# Substitutions in a minibinder against an AlpA family regulator

The target is an AlpA family transcriptional regulator from the Pseudomonas aeruginosa group.

Target sequence: MTVPRRKATPAPVLPEWLSALQICAKYQVSRTTLWRWAKSPDFPAPVRMGRVLRWDAGQVDTFLSKGLSADELCERYQISRTTLWRWTKLPGFPAASGIGRMLRWNPQLVDAFLSRSRPSGTEQDTSA

Starting minibinder: SNEEEEREERQEREINRLLKELFEEYPFSEKEKLEITELITNEVVMEGPKGGLKLLKKVIKEYQ

Computed backbone of the complex, before any changes:
């Protein structure tokens, strides 16, 4: 009797293994940005599977879920909340992770976005 | 520093340009394109964009 049910059975939480390409696609970063993440001692070590490297998606998510509040981002980049709000509307700006009513952004993702998109300085507190 | 980051970004763009040229010049299957791209990407993640660019240039020579 072969009645395969492909719909969602509540699956156990299994490791989802990601290649470097899959990480880059999932988080919208270049392979060079991923290399910069991998230099952090907190970034998960890969597992070699044949000729390719794989990362545990949950561990990558954990690394990236460490985030700063809007106030902490403003302090880090020396910008106003208005400037941060404008950044969040830019295409490709990293999505915040929400915990209850609080939003947090990963500063490594924000740094990667700024390196890729480099606002010319007109996005900072230039309005009087 | 910003100059190091700019150099790394230029190297990243050069990798993309060379991959595009390689895939346009030779009739790779989609599977082969993925394999080459994965190889270079793993090298960049382990050795940086300078290392990845070096490996890619070596790979390109094998098809010339």
């Amino acid at each position: 009797m072969t009645v395969p049910r492909r719909k969602a059975t509540p699956a156990p939480v299994l490791p989802e293994w990601l290649s470097a390409l899959q990480i880059c696609a999932k988080y919208q970063v270049s392979r060079t940005t991923l290399w910069r993440w991998a230099k952090s001692p907190d970034f998960p070590a890969p597992v070699r599977m044949g000729r390719v490297l794989r990362w545990d998606a949950g561990q990558v998510d954990t690394f990236l879920s460490k985030g700063l509040s809007a106030d902490e981002l403003c302090e880090r980049y020396q910008i106003s909340r208005t400037t941060l709000w404008r950044w969040t509307k830019l295409p490709g700006f990293p999505a915040a992770s929400g915990i209850g009513r609080m939003l947090r952004w990963n500063p490594q993702l924000v740094d990667a976005f700024l390196s890729r998109s480099r606002p010319s300085g007109t996005e900072q507190d230039t309005s009087a | 520093s910003n100059e190091e980051e700019e150099r790394e970004e230029r190297q990243e763009r050069e990798i993309n340009r060379l991959l595009k040229e390689l895939f346009e010049e030779y009739p790779f299957s989609e599977k082969e394109k993925l394999e080459i791209t994965e190889l270079i990407t793993n090298e960049v993640v382990m050795e940086g964009p300078k290392g990845g660019l070096k490996l890619l240039k070596k790979v390109i020579k094998e098809y010339q």

Every structure and every effect on binding described here is computed, not measured.

## Round 1: glutamate 9 to tyrosine, glutamate 12 to asparagine

Changing the binder's glutamate 9 to tyrosine and glutamate 12 to asparagine is expected to hurt badly. Both sit on its first helix. In the starting design, Glu9 forms a salt bridge with target Arg36. Glu12 lies against target Ser30, Arg31 and Thr32, pairing with the arginine and hydrogen bonding to the threonine's side chain and backbone.

The variant cannot be placed reliably on the target. Removing negative charges beside arginines is a likely cause, though the blame cannot be divided between the substitutions. The starting design remains the running best.

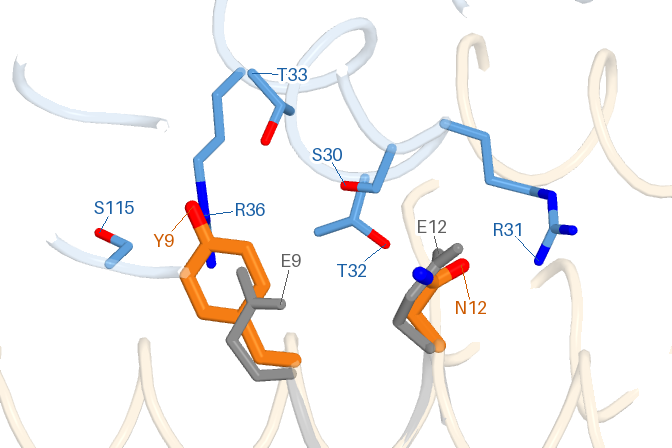
Glutamate 9 to tyrosine and glutamate 12 to asparagine, overlaid on the earlier pose, with old side chains gray, new ones orange and target residues, including Arg31, Thr32 and Arg36, blue. In every panel, a dashed line is a polar contact in that particular model; the text follows the consensus of the predictions, so the two can differ.

## Round 2: threonine 37 to serine

Threonine 37 to serine, on the binder's second helix, is a predicted loss. Thr37 rests against target Leu21, while the serine variant has no dependable binding position. Serine keeps the hydroxyl but lacks the methyl group, which suggests that this small nonpolar contact matters.

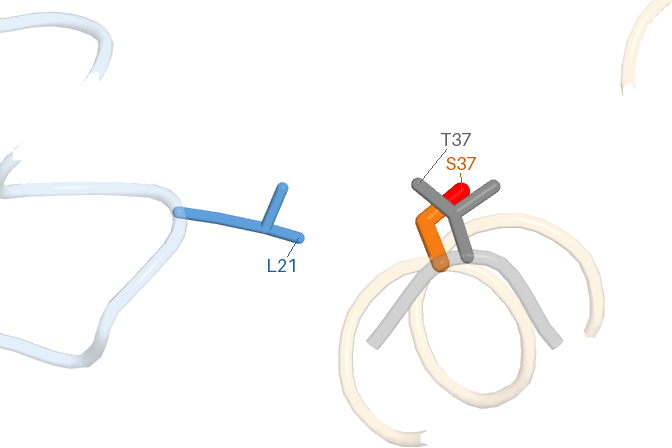
Threonine 37 to serine, beside target Leu21.

## Round 3: threonine 41 to asparagine

The design ranks far worse on changing threonine 41 to asparagine. One helical turn beyond Thr37, the binder's Thr41 fits against target Ala20, Leu21 and Arg31 and hydrogen bonds to the arginine. With asparagine, no convincing complex emerges. An amide can also make hydrogen bonds, but it probably suits this partly nonpolar spot less well than compact, branched threonine.

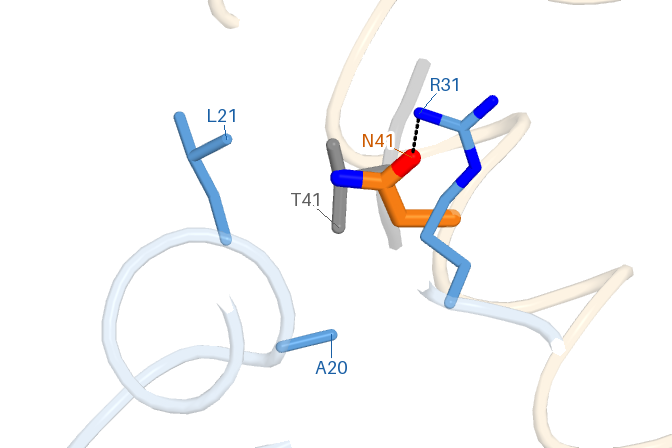
Threonine 41 to asparagine, with target Ala20, Leu21 and Arg31.

## Round 4: valine 44 to tyrosine

Valine 44 to tyrosine is predicted to be very harmful. Val44, further along the binder's second helix, leans on target Arg31, and the variant's placement is uncertain. Binder Glu12, Asn16 and Thr41 also gather around that arginine, so there may be no room for a large aromatic ring.

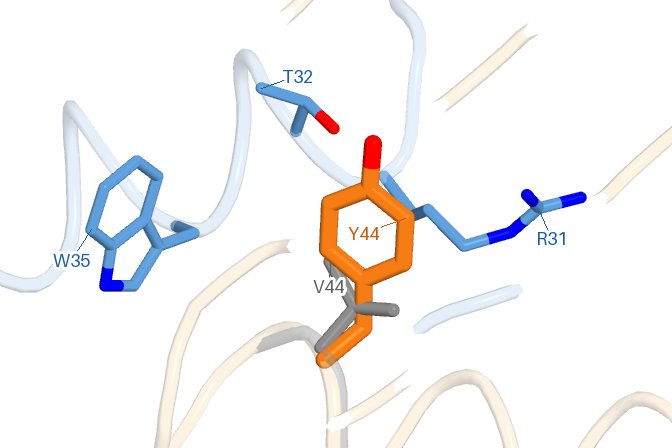
Valine 44 to tyrosine, overlaid on the earlier pose near target Arg31, Thr32 and Trp35.

## Round 5: glutamate 9 to aspartate

Shortening glutamate 9 to aspartate is expected to help. The salt bridge to target Arg36 survives, and binder Glu5 gains a backbone hydrogen bond to the same arginine. Aspartate carries the same charge on a side chain one carbon shorter, which may draw Arg36 closer to the binder's helix. Asp9 joins the running best.

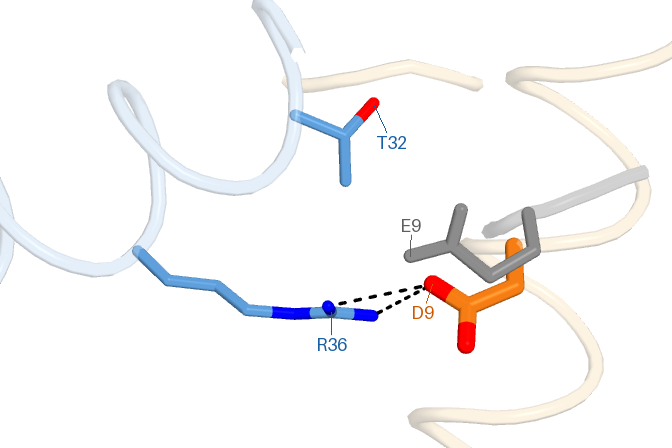
Glutamate 9 to aspartate, with target Thr32 and Arg36.

## Round 6: proline 49 to valine

A large predicted loss follows from changing proline 49 to valine. At the start of the binder's third helix, Pro49 sits against target Thr32 and Trp35, whereas valine only grazes Thr32. Hydrogen bonds also disappear between binder Glu12 and the target Thr32 backbone, and between binder Thr41 and target Arg31. Proline's rigid ring may therefore help seat the whole binder.

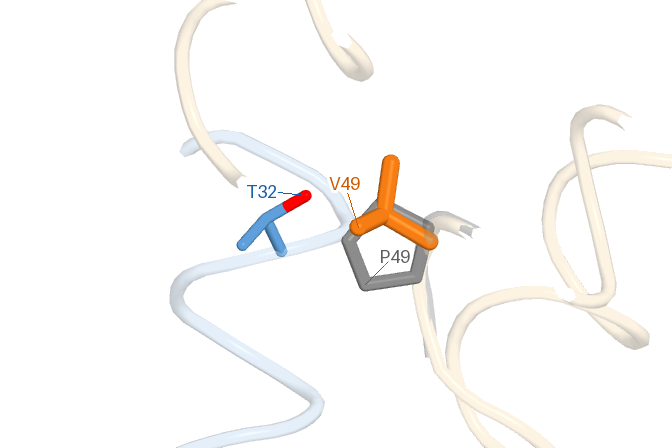
Proline 49 to valine near target Thr32, with the old binder overlaid on the new pose.

## Round 7: glutamate 8 to aspartate

Glutamate 8 to aspartate is predicted to be harmless, with no clear benefit. Glu8, on the binder's first helix, touches target Trp35 and forms a salt bridge with target Arg36. Aspartate keeps the tryptophan contact and drops the bridge. That bridge seems dispensable, perhaps because binder Asp9 already engages the arginine. The running best keeps Glu8.

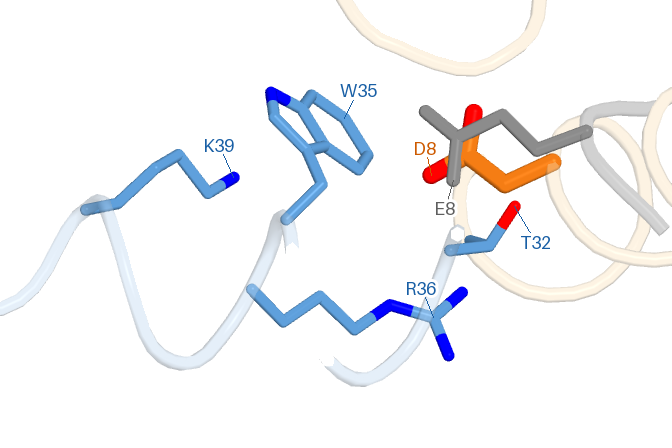
Glutamate 8 to aspartate, among target Thr32, Trp35, Arg36 and Lys39.

## Round 8: glutamine 11 to asparagine

After changing glutamine 11 to asparagine, the design ranks about the same. Neither side chain makes a lasting contact with the target from this spot on the first helix, so shortening the amide has little to disturb. Gln11 stays.

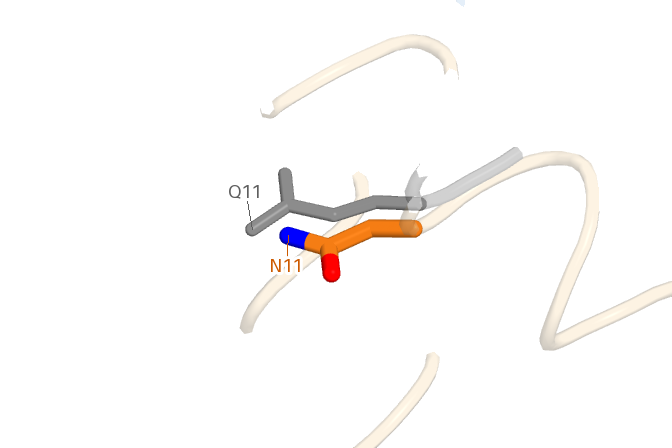
Glutamine 11 to asparagine, with no target residue near enough to draw.

## Round 9: glutamate 8 to arginine

Switching glutamate 8 to arginine is expected to hurt. Arginine still lies against target Trp35 but cannot form a salt bridge with target Arg36. Binder Glu5 also loses its backbone hydrogen bond to Arg36, and binder Thr41 its hydrogen bond to target Arg31. Since aspartate gave up the same bridge at no apparent cost, the likelier problem is a long, positive side chain near a positive part of the target.

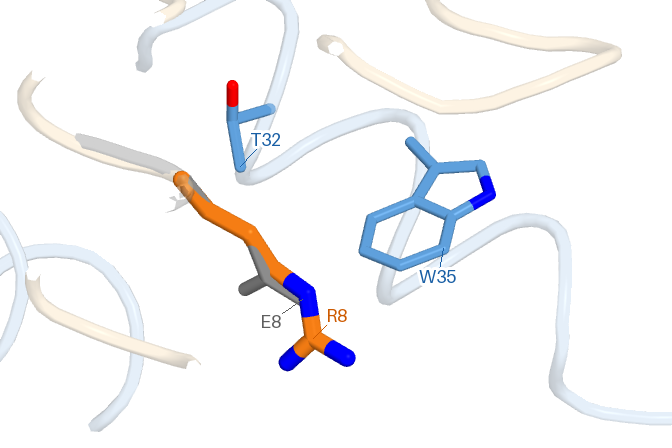
Glutamate 8 to arginine near target Thr32 and Trp35, with the old binder overlaid on the new pose.

## Round 10: aspartate 9 to glutamine

Aspartate 9 to glutamine ranks far worse than the running best. The salt bridge to target Arg36 dwindles to a passing contact. Glutamine is close in size to the original glutamate, which did form the bridge, so the missing charge is a better explanation than length alone.

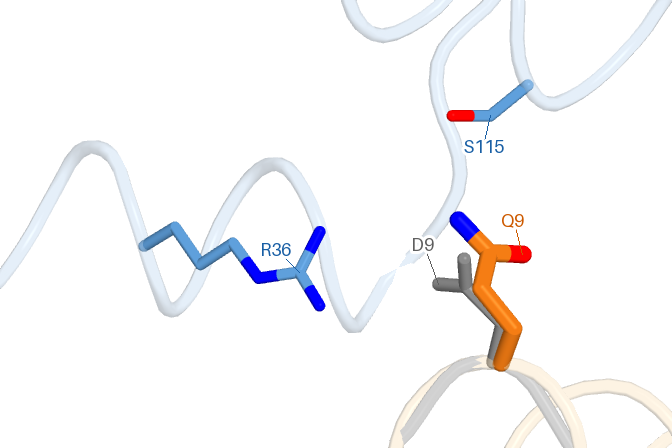
Aspartate 9 to glutamine near target Arg36 and Ser115, with the old binder overlaid on the new pose.

## Round 11: leucine 19 to tyrosine

Changing leucine 19 to tyrosine brings a large predicted loss. Leu19, on the binder's first helix, only brushes target Arg31, yet the variant has no trustworthy docked arrangement. So faint a contact does not explain the result. The bulkier ring might upset how the binder's own helices fit together.

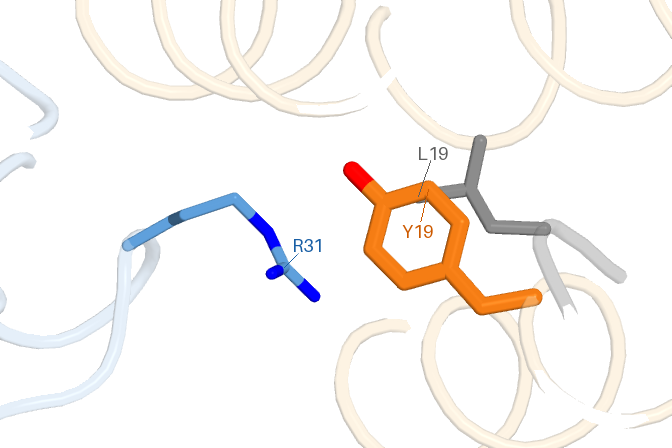
Leucine 19 to tyrosine, beside target Arg31.

## Round 12: asparagine 42 to isoleucine

Asparagine 42 to isoleucine is predicted to be helpful. On the binder's second helix, Asn42 makes only glancing contact with target Ala20 and Val52, and isoleucine instead lightly touches target Leu53. Binder Glu38 also regains a salt bridge to target Arg54 that was present in the starting design. The helix may settle a little differently against this target strand, but these modest changes give no firm explanation. Ile42 is carried forward with Asp9.

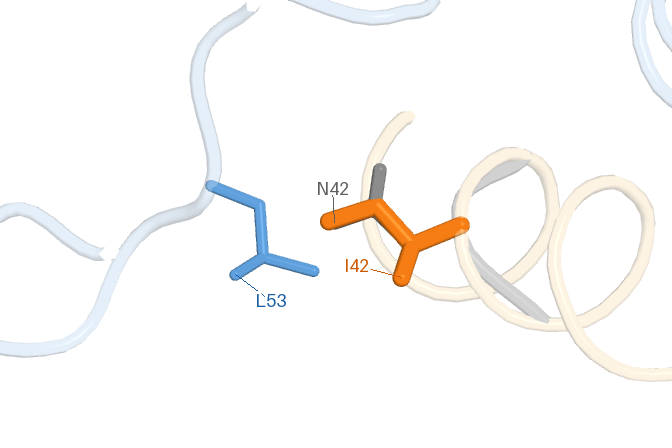
Asparagine 42 to isoleucine near target Leu53, with the old binder overlaid on the new pose.

## Round 13: glutamate 47 to asparagine

Glutamate 47 to asparagine is expected to make little difference. At the end of the binder's second helix, either residue only skims target Trp35. The salt bridge between binder Glu38 and target Arg54 vanishes without a penalty, which argues against it being the main source of the previous round's gain. The running best retains Glu47.

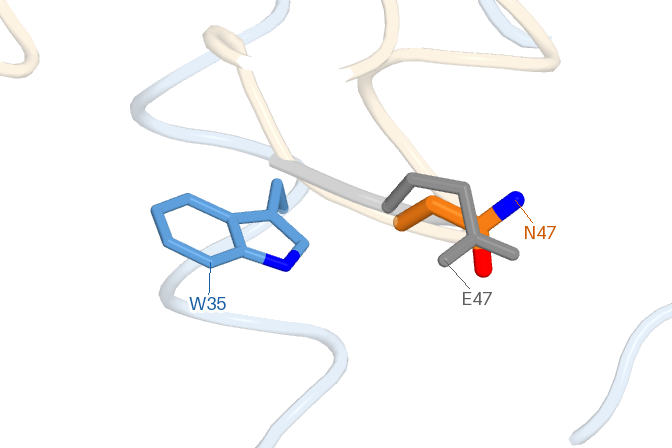
Glutamate 47 to asparagine, beside target Trp35.

## Round 14: valine 45 to arginine, glycine 48 to valine

Together, valine 45 to arginine and glycine 48 to valine are predicted to be very harmful. Binder Val45 nestles against target Leu34 and Trp55, while Gly48, in the loop after the second helix, just reaches target Trp35. The variant finds no well-defined position on the target.

Arginine brings length and charge to a hydrophobic patch, and valine restricts a turn that may need glycine's flexibility. Either could be responsible, and neither is kept.

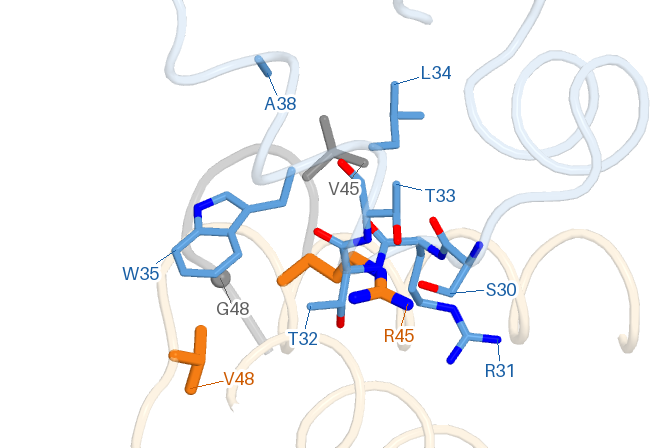
Valine 45 to arginine and glycine 48 to valine, overlaid on the earlier pose, with target residues including Arg31, Leu34 and Trp35.

## Round 15: aspartate 9 to histidine, glutamate 12 to glutamine

Combining aspartate 9 to histidine with glutamate 12 to glutamine ranks far worse. The substitutions remove the acids that pair with target Arg36 and Arg31, and the modelled complex becomes unreliable. As in round 1, lost charge is a plausible cause. Position 12 is again changed alongside position 9, so its own share is unknown.

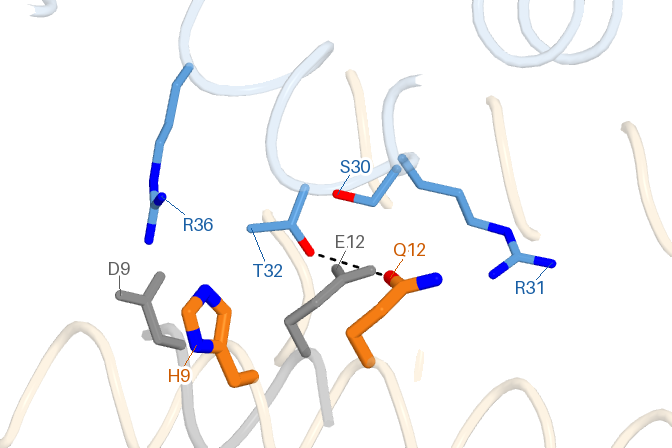
Aspartate 9 to histidine and glutamate 12 to glutamine, overlaid on the earlier pose near target Ser30, Arg31, Thr32 and Arg36.

## Round 16: isoleucine 42 to aspartate, glutamate 62 to lysine

Pairing isoleucine 42 to aspartate with glutamate 62 to lysine gives a predicted gain. Where isoleucine made only light contact with target Leu53, Asp42 sits against it and hydrogen bonds to its backbone. A short carboxylate is well suited to accepting a bond from an exposed backbone NH on a strand. The gain comes even though binder Glu38 loses its bridge to target Arg54 and binder Thr41 its contact with target Leu21.

Position 62, on the binder's third helix, has no persistent target contact before or after. The contacts thus point toward Asp42, but the substitutions are not tested separately. Both enter the running best.

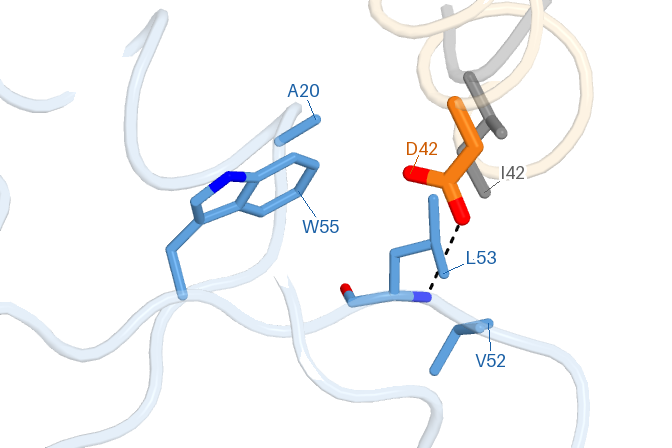
Isoleucine 42 to aspartate, with target Ala20, Val52, Leu53 and Trp55.

## Round 17: aspartate 9 to proline

Aspartate 9 to proline is expected to hurt. Proline makes no stable contact with the target, and target Arg36 loses both this salt bridge and the backbone hydrogen bond from binder Glu5. Binder Thr41 recovers its contact with target Leu21, apparently too little to compensate. The missing acid fits the other results at this position, and proline may also distort the helix. Asp9 stays.

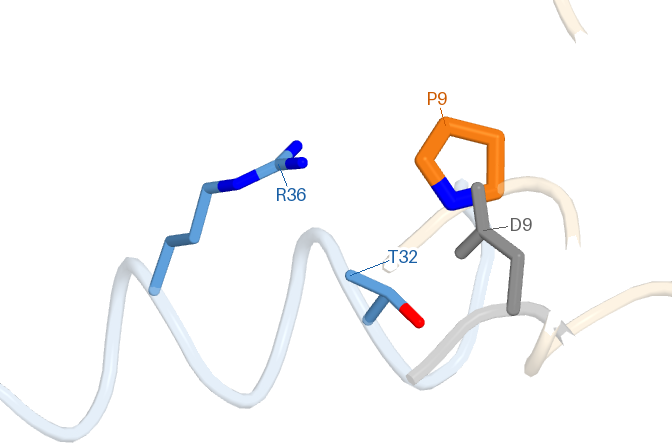
Aspartate 9 to proline, with target Thr32 and Arg36.

## The best design and what this target wants

The overall best is the design from round 16, which ranks far better than the start. Its net substitutions are glutamate 9 to aspartate, asparagine 42 to aspartate and glutamate 62 to lysine, and its interface is predicted with confidence.

Final sequence: SNEEEEREDRQEREINRLLKELFEEYPFSEKEKLEITELITDEVVMEGPKGGLKLLKKVIKKYQ

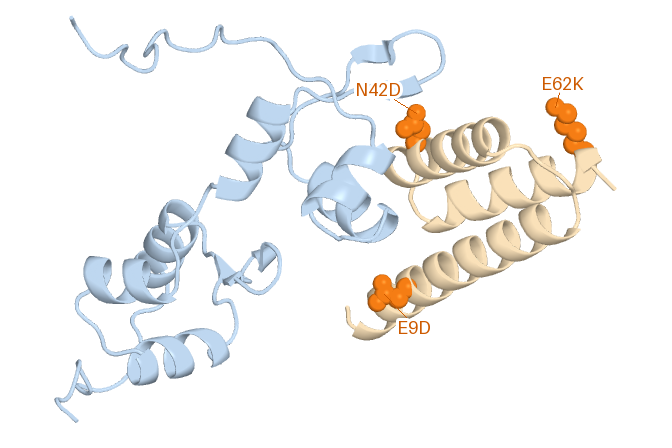
The whole final complex, with the target pale blue, the binder pale orange and the side chains that differ from the start as orange spheres.

On the binder's first helix, the predictions favor acids facing target Arg31 and Arg36. Aspartate is the best residue tried at position 9, and Glu12 looks worth keeping for its salt bridge and hydrogen bonds, although it is never changed alone. Position 8 accepts either acid, while positions 11 and 47, with little or no target contact, tolerate asparagine.

On the second and third helices, they favor compact side chains: Thr37 against target Leu21, Thr41 and Val44 around target Arg31, and Pro49 against target Thr32 and Trp35. Binder Val45 on the target's Leu34 and Trp55 patch, and Asp42 at the target's Leu53 backbone, also appear well matched, though the evidence for each comes from paired substitutions.

The predictions argue against removing the charge at position 9 or reversing it at 8, putting tyrosine at 19 or 44, and altering the segment from Val45 to Pro49 with bulkier residues. Even a conservative change, such as threonine 37 to serine, can bring a predicted loss in binding.